A binder for this site on the phage gp6-like head-tail connector protein from Sphingomonas faced a mixed chemical problem. The helices and loops there presented leucines, phenylalanines and prolines among small polar groups and carboxylates. Covering nonpolar surface is generally favorable, but polar groups that lose their water in the process need new partners. The binder was a nanobody, and its structures and binding outcomes were all computed from models of the complex rather than measured.

Target sequence: MAEIVSLATAREWLKVDDEISDSLLQSLISTAVQFVADYMERPLTGERGWPDGQLPPPVVHGIRVALIDLFNNPEDPFSNLTALTALVGPYSRPSVG

Starting nanobody: EVQLVESGGGLVQPGGSLRLSCAASGFTVSTYFMGWFRQAPGQEREFVAWIAPFSGDTYYSDSAKGRFTISRDNAKNTVYLQMNSLKPEDTGVYFCAKLIWRSVFTGAGASWGQGTQVTVSS

Predicted complex (target, then binder):
């Protein structure tokens, strides 16, 4: 069963090897994925998400940006969302006033 | 202002159960790593469990695994520790913590509650 982001992919994105355990890294991946889903106000996978977990490349890159931010800003993650907004905004559920 | 208020500690016999609560204010528990640590007299605080922001992934110390369950209720902004099959070595002050991911196992940089006493004795 394919994951949205594998541990191997995350290690490549973060440029780490043994510095972080698999269990903690998996929790950071899950955190980043869920944060992006919440930010976009839509599920990313499952029946109401993208079919077969095939996310648009900008959404995948948004997850990468979120994961890198969480990893590098442990005390104040997600404080600047400019890059994330630009990447995932076109795919997010629109706000209705 | 960040505040964490633990409750639910007490005196219990070996094999008993307790449920600890940590009511948080000044921040949203679901957006931070939250954890429980404990401190026996004359010992340093030791990691018990943490729960990840958003996803709610959990992790337990070897001594807690299989007996304790960390959870949260986002509507009440509260974190829980369900402790079953309690042993005398579980005796100590239990602290709720708002954690930083790099130090979830040590609690460096954490915000702490005042603690609640758990005593397991016949």
């Amino acid at each position: 069963m394919a994951e949205i982001v594998s541990l191997a992919t995350a290690r490549e994105w973060l440029k780490v090897d043994d510095e972080i355990s698999d269990s903690l890294l998996q929790s950071l991946i899950s955190t980043a994925v869920q944060f992006v889903a919440d930010y976009m106000e839509r599920p990313l996978t499952g029946e109401r998400g993208w079919p077969d977990g095939q996310l648009p490349p900008p959404v995948v890159h948004g997850i990468r940006v979120a994961l890198i931010d969480l990893f590098n800003n442990p005390e104040d993650p997600f404080s600047n969302l400019t890059a994330l907004t630009a990447l995932v905004g076109p795919y997010s559920r629109p706000s209705v006033g | 202002e960040v505040q964490l208020v633990e409750s639910g500690g007490g005196l219990v016999q070996p094999g008993g159960s307790l449920r600890l609560s940590c009511a948080a204010s000044g921040f949203t528990v679901s957006t931070y790593f939250m954890g429980w640590f404990r401190q026996a007299p004359g010992q340093e605080r030791e990691f018990v469990a943490w729960i990840a922001p958003f996803s709610g992934d959990t992790y337990y110390s070897d001594s807690a695994k299989g007996r304790f369950t960390i959870s949260r209720d986002n509507a009440k902004n509260t974190v829980y520790l369900q402790m079953n099959s309690l042993k005398p070595e579980d005796t100590g002050v239990y602290f709720c913590a708002k954690l930083i991911w790099r130090s979830v196992f040590t609690g460096a940089g954490a915000s702490w509650g005042q603690g609640t006493q758990v005593t397991v004795s016949s």

Residues were numbered sequentially along each chain, not by an antibody scheme. In the starting model, CDR2 lay along the target's helical stretch from S23 to F35, while CDR3 touched target I20, L24, L28 and the region from L70 to E75. Each design was made from the running best and compared with it.

The substitution D57->G in CDR2 was predicted to bind far worse. The aspartate had hydrogen-bonded to target S30, and with glycine the nanobody could not be placed reliably. Losing that acceptor and loosening the backbone were both plausible causes.

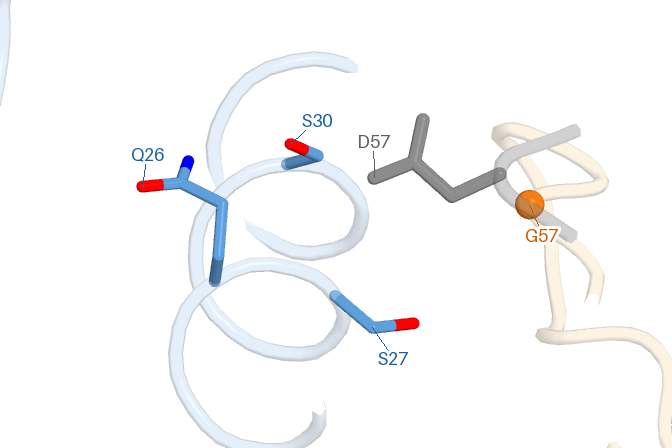
D57->G beside target Q26, S27 and S30, with the old side chain in gray, the new residue in orange and the target's residues in blue. In every panel, a dashed line is a polar contact in that particular model; the discussion ignores those that don't recur across predictions.

V104->P in CDR3 was strongly disfavored by the calculation. Valine had rested against target L24, whereas the proline design gave no dependable binding geometry. Proline is also nonpolar, but it restricts the backbone and lacks an amide hydrogen, so it may have distorted the loop.

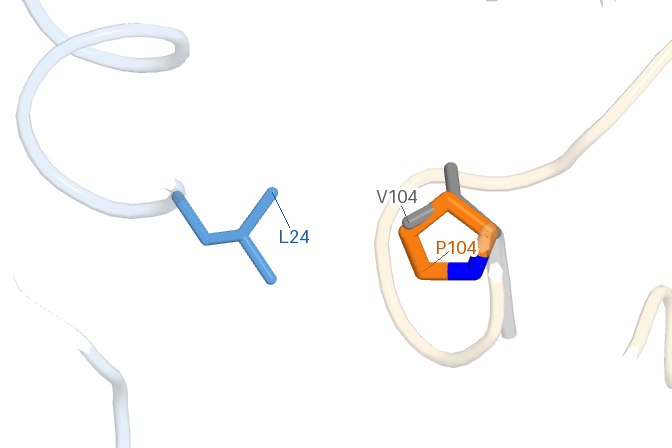
V104->P beside target L24.

W101->F, also in CDR3, was predicted to impair binding severely. Tryptophan had lain against target I20, L24, L28, F71 and P74 and hydrogen-bonded to the backbone of L70 and F71. Phenylalanine is smaller and has no ring NH, which may explain why no convincing complex emerged.

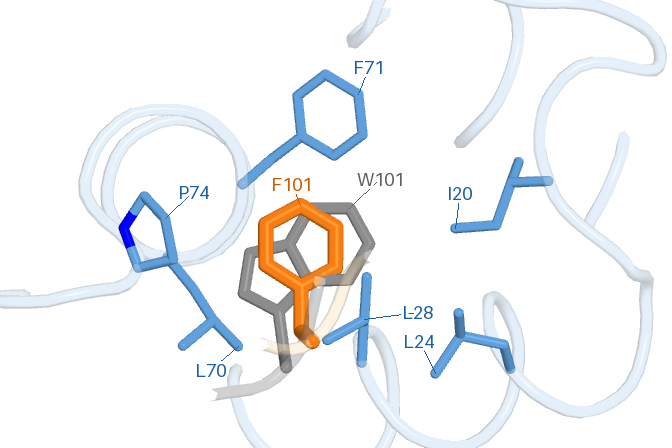
W101->F among target I20, L24, L28, L70, F71 and P74.

In the nanobody's CDR1, S30->R was predicted to boost binding greatly. The serine had made no consistent target contact, while arginine formed a salt bridge with target D38. Its length and positive charge apparently brought an unused carboxylate into the interface. This design became the running best.

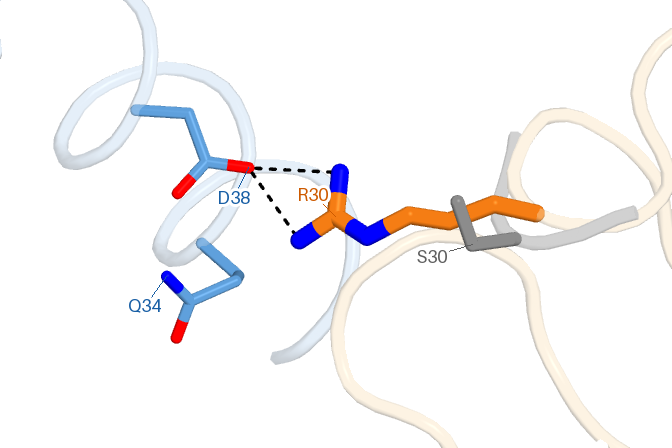
Nanobody S30->R near target Q34 and D38.

With R30 in place, D57->S was predicted to bind much worse. The model no longer settled on a trustworthy arrangement once the aspartate bonding to target S30 was gone. Since serine fared poorly as well, glycine's flexibility was unlikely to be the whole explanation at this position, and the carboxylate's reach or charge probably mattered.

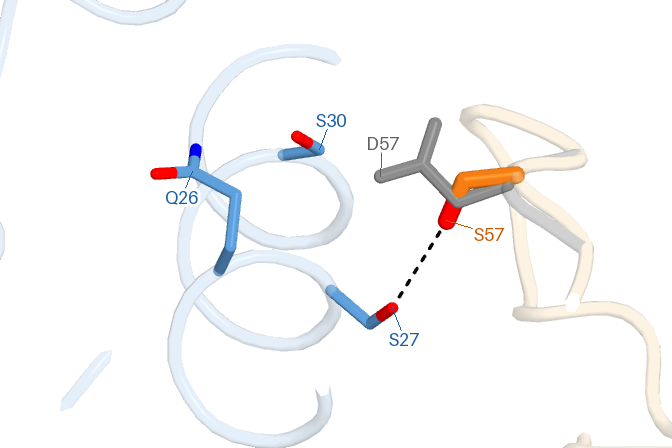
D57->S beside target Q26, S27 and S30.

The calculation favored I100->N in CDR3. Isoleucine had leaned on target P74 and E75. Asparagine kept the proline contact and hydrogen-bonded to E75, suggesting that an amide suited this acidic neighbor better than a hydrocarbon did. Although nanobody R102 lost its hydrogen bond to the target F71 backbone, N100 joined R30 in the running best.

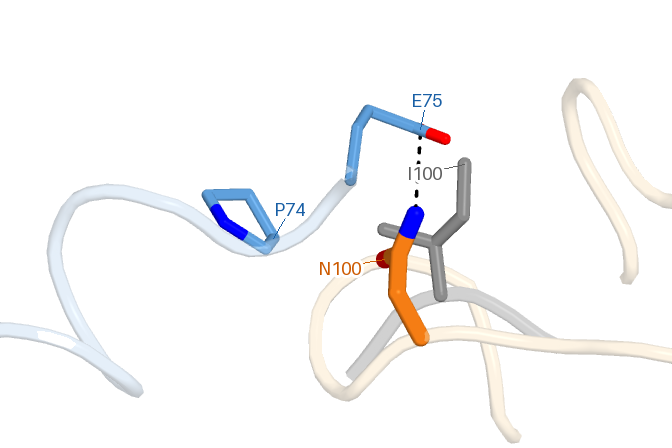
I100->N beside target P74 and E75.

F54->A in CDR2 was predicted to diminish binding. In the running best, the phenyl ring touched target Q34, F35 and F78. Alanine touched target T31, Q34 and F35 but fell short of F78, and nanobody W101 lost contact with target P74. A methyl group probably covered too little of this aromatic patch.

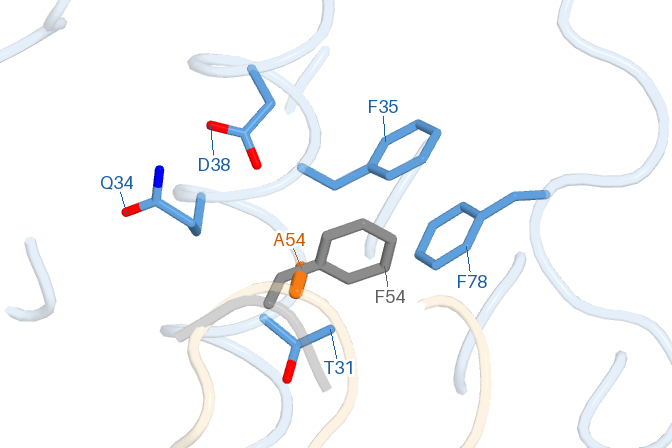
F54->A near target T31, Q34, F35, D38 and F78.

W101->F, now tried alongside R30 and N100, was again predicted to bind far worse. This time the model could be interpreted: phenylalanine touched the same nonpolar residues as tryptophan but made no hydrogen bonds to the backbone of target L70 and F71. Regained contacts, from nanobody F54 to target T31 and from R102 to the target F71 backbone, did not compensate. This pointed to a role for the indole NH, although ring size could also have mattered.

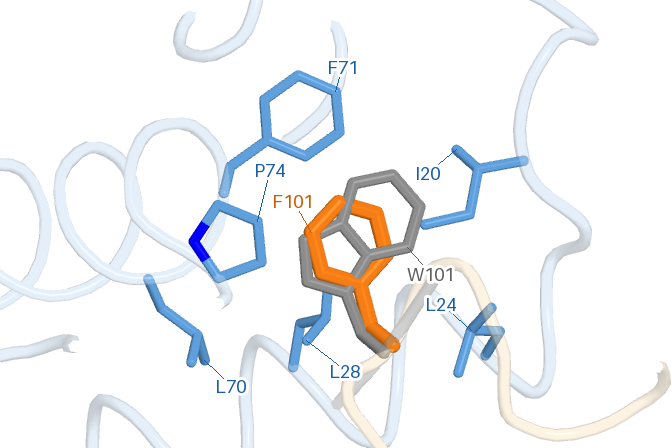
W101->F with target I20, L24, L28, L70, F71 and P74 around it.

F54->M was disfavored by the calculation. Methionine retained the ring's contacts with target Q34, F35 and F78 and added T31. Elsewhere, however, nanobody N100 lost its hydrogen bond to target E75, and W101 lost both its bond to the target L70 backbone and its contact with P74. A flexible chain could reach the patch, but a rigid ring perhaps seated the whole nanobody better.

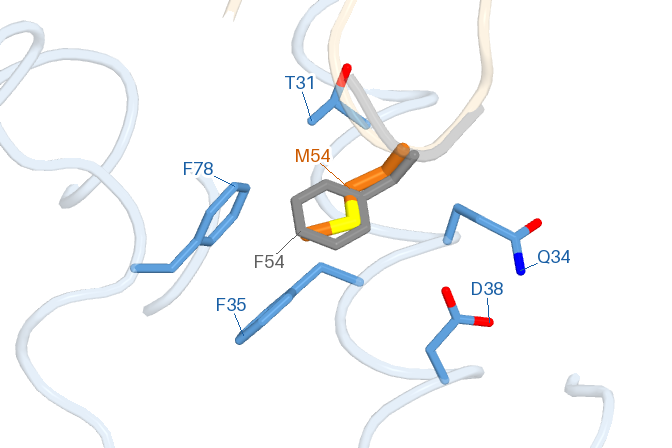
F54->M near target T31, Q34, F35, D38 and F78.

The CDR3 substitution R102->Y was predicted to diminish binding sharply. Both side chains lay against target P74, but with tyrosine, nanobody D57 no longer packed against target S27 and N100 lost its hydrogen bond to target E75. These modest changes did not readily explain so large an effect.

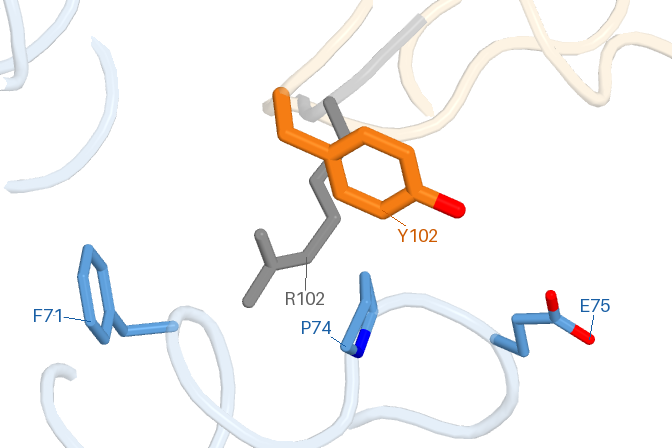
R102->Y beside target F71, P74 and E75.

The design carrying W101->L was predicted to bind much worse. Where tryptophan had combined broad packing with backbone hydrogen bonds, leucine yielded no reliable complex. Hydrophobicity alone appeared insufficient here.

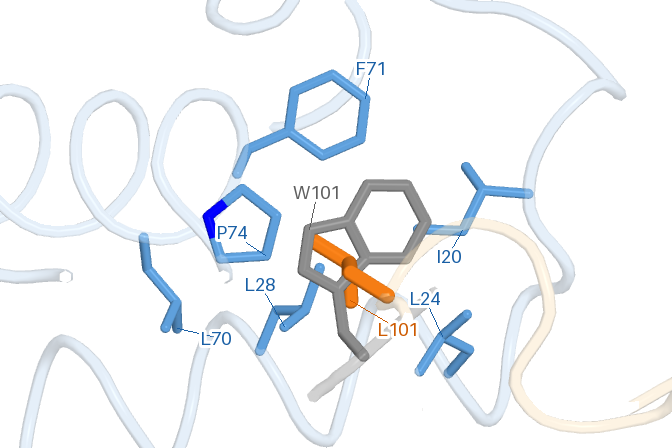
W101->L among target I20, L24, L28, L70, F71 and P74.

The calculation heavily disfavored W101->M. The nanobody's placement became uncertain, so no new contacts could be assigned. Methionine can adapt to many nonpolar pockets, but like phenylalanine and leucine it lacks the wide indole face and its hydrogen-bond donor, which was probably their shared shortcoming.

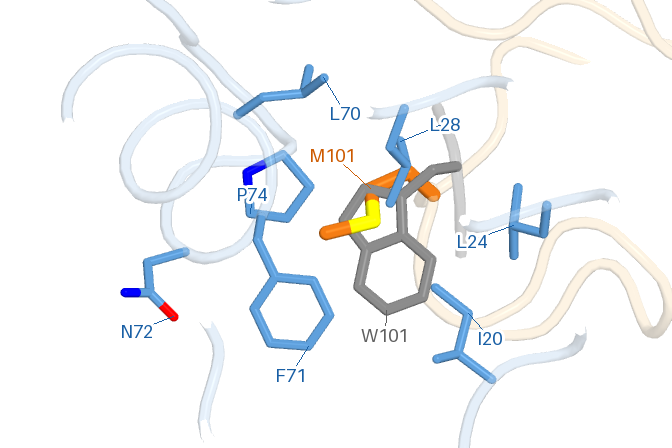
W101->M among target I20, L24, L28, L70, F71, N72 and P74.

In CDR2, S55->G was predicted to impair binding greatly. Serine had sat against target S30, while glycine only grazed target Q34. The nanobody also lost the P53 backbone hydrogen bond to target T31, the Y59 contact with target S23 and the W101 bond to the target L70 backbone. Such scattered losses suggested that serine helped hold the loop in position.

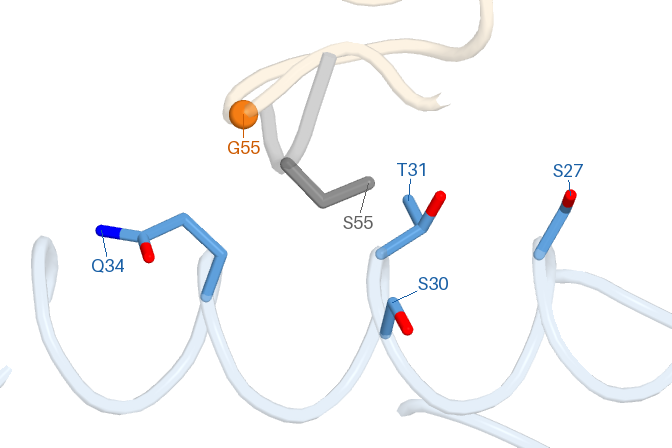
S55->G near target S27, S30, T31 and Q34.

S55->E was predicted to bind far worse. Glutamate gave up the contact with target S30 and found no lasting partner. Nanobody P53 again lost its bond to target T31, F54 exchanged target F78 for T31, and D57 went from packing against target S27 to hydrogen-bonding with it. Taken with glycine, this implied a position suited to a small side chain.

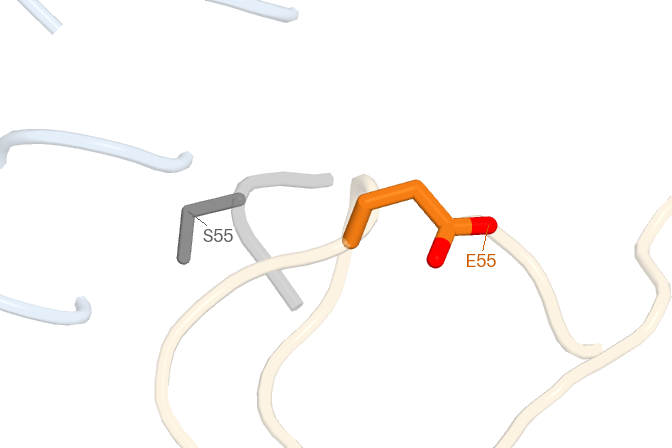
S55->E with the old binder laid onto the new pose and no target residue close enough to be drawn.

Together, R30->K and F54->R were strongly disfavored by the calculation. The old residues had supplied the salt bridge to target D38 and the packing against Q34, F35 and F78, and the new pair gave no credible placement. Lysine kept the positive charge, so putting arginine on the aromatic patch seemed the likelier cause, but neither substitution was tested alone.

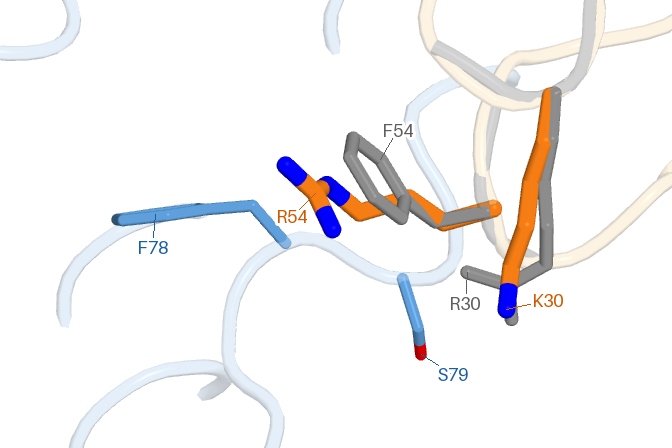
F54->R and R30->K with the old binder laid onto the new pose, showing target F78 and S79.

Together, R30->Y and T31->R in the nanobody's CDR1 were predicted to improve binding. Tyrosine replaced the salt bridge to target D38 with a hydrogen bond. At position 31, where threonine had made no persistent contact, arginine brushed target P77 and F78. Nanobody F54 also regained its contact with target T31. Neither substitution could be credited separately, and both entered the running best.

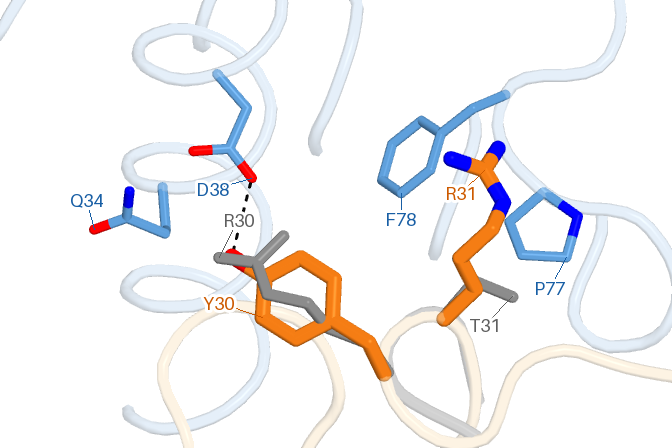
Nanobody R30->Y and T31->R near target Q34, D38, P77 and F78.

Y32->N in CDR1 was predicted to leave binding about the same. Tyrosine had only skimmed target E75 and asparagine made no stable contact, while nanobody F54 slipped off target T31. The position seemed to contribute little, and the running best kept Y32.

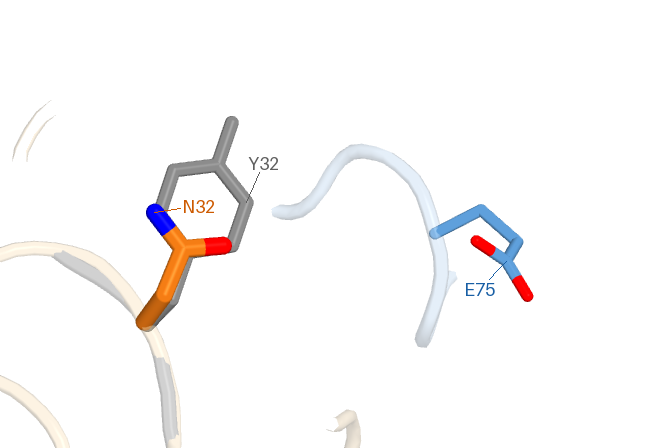
Y32->N near target E75.

The best design overall therefore carried S30->Y, T31->R and I100->N. It was predicted to bind far better than the starting nanobody, with a confidently modelled interface.

Final nanobody: EVQLVESGGGLVQPGGSLRLSCAASGFTVYRYFMGWFRQAPGQEREFVAWIAPFSGDTYYSDSAKGRFTISRDNAKNTVYLQMNSLKPEDTGVYFCAKLNWRSVFTGAGASWGQGTQVTVSS

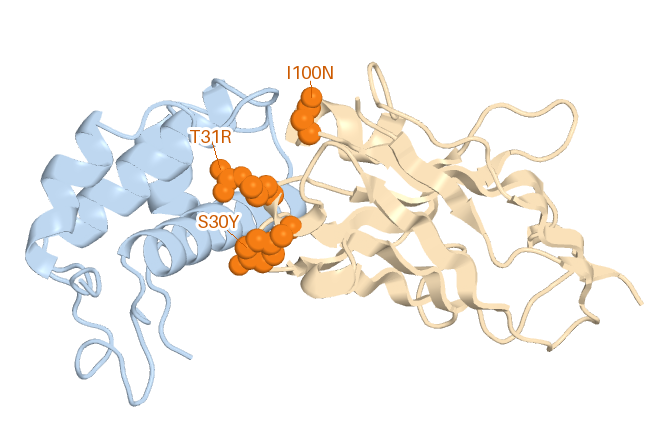
The whole final complex, with the target in pale blue, the binder in pale orange and the side chains that differ from the start as orange spheres.

For this target, the predictions favored an interface built around two aromatic nanobody residues. W101 covered target I20, L24, L28, F71 and P74 while hydrogen-bonding to the F71 backbone, and F54 covered target T31, Q34, F35 and F78. Around them, the preferred residues were a small serine at 55 and an aspartate at 57, both facing target S30, with arginine at 102 against target P74 and valine at 104 against target L24. Nanobody F33, W50, P53 and Y59 also made contacts but were never varied.

The predicted gains came near the target's acidic residues. Nanobody position 30 did best with a donor long enough to reach target D38, either arginine or, better, tyrosine paired with R31. At position 100, asparagine was favored over isoleucine, although its hydrogen bond to target E75 was not a steady feature of the final model. The predictions argued against smaller, purely nonpolar residues at 101, loss of the ring at 54, glycine or glutamate at 55, loss of the carboxylate at 57, tyrosine at 102 and proline at 104.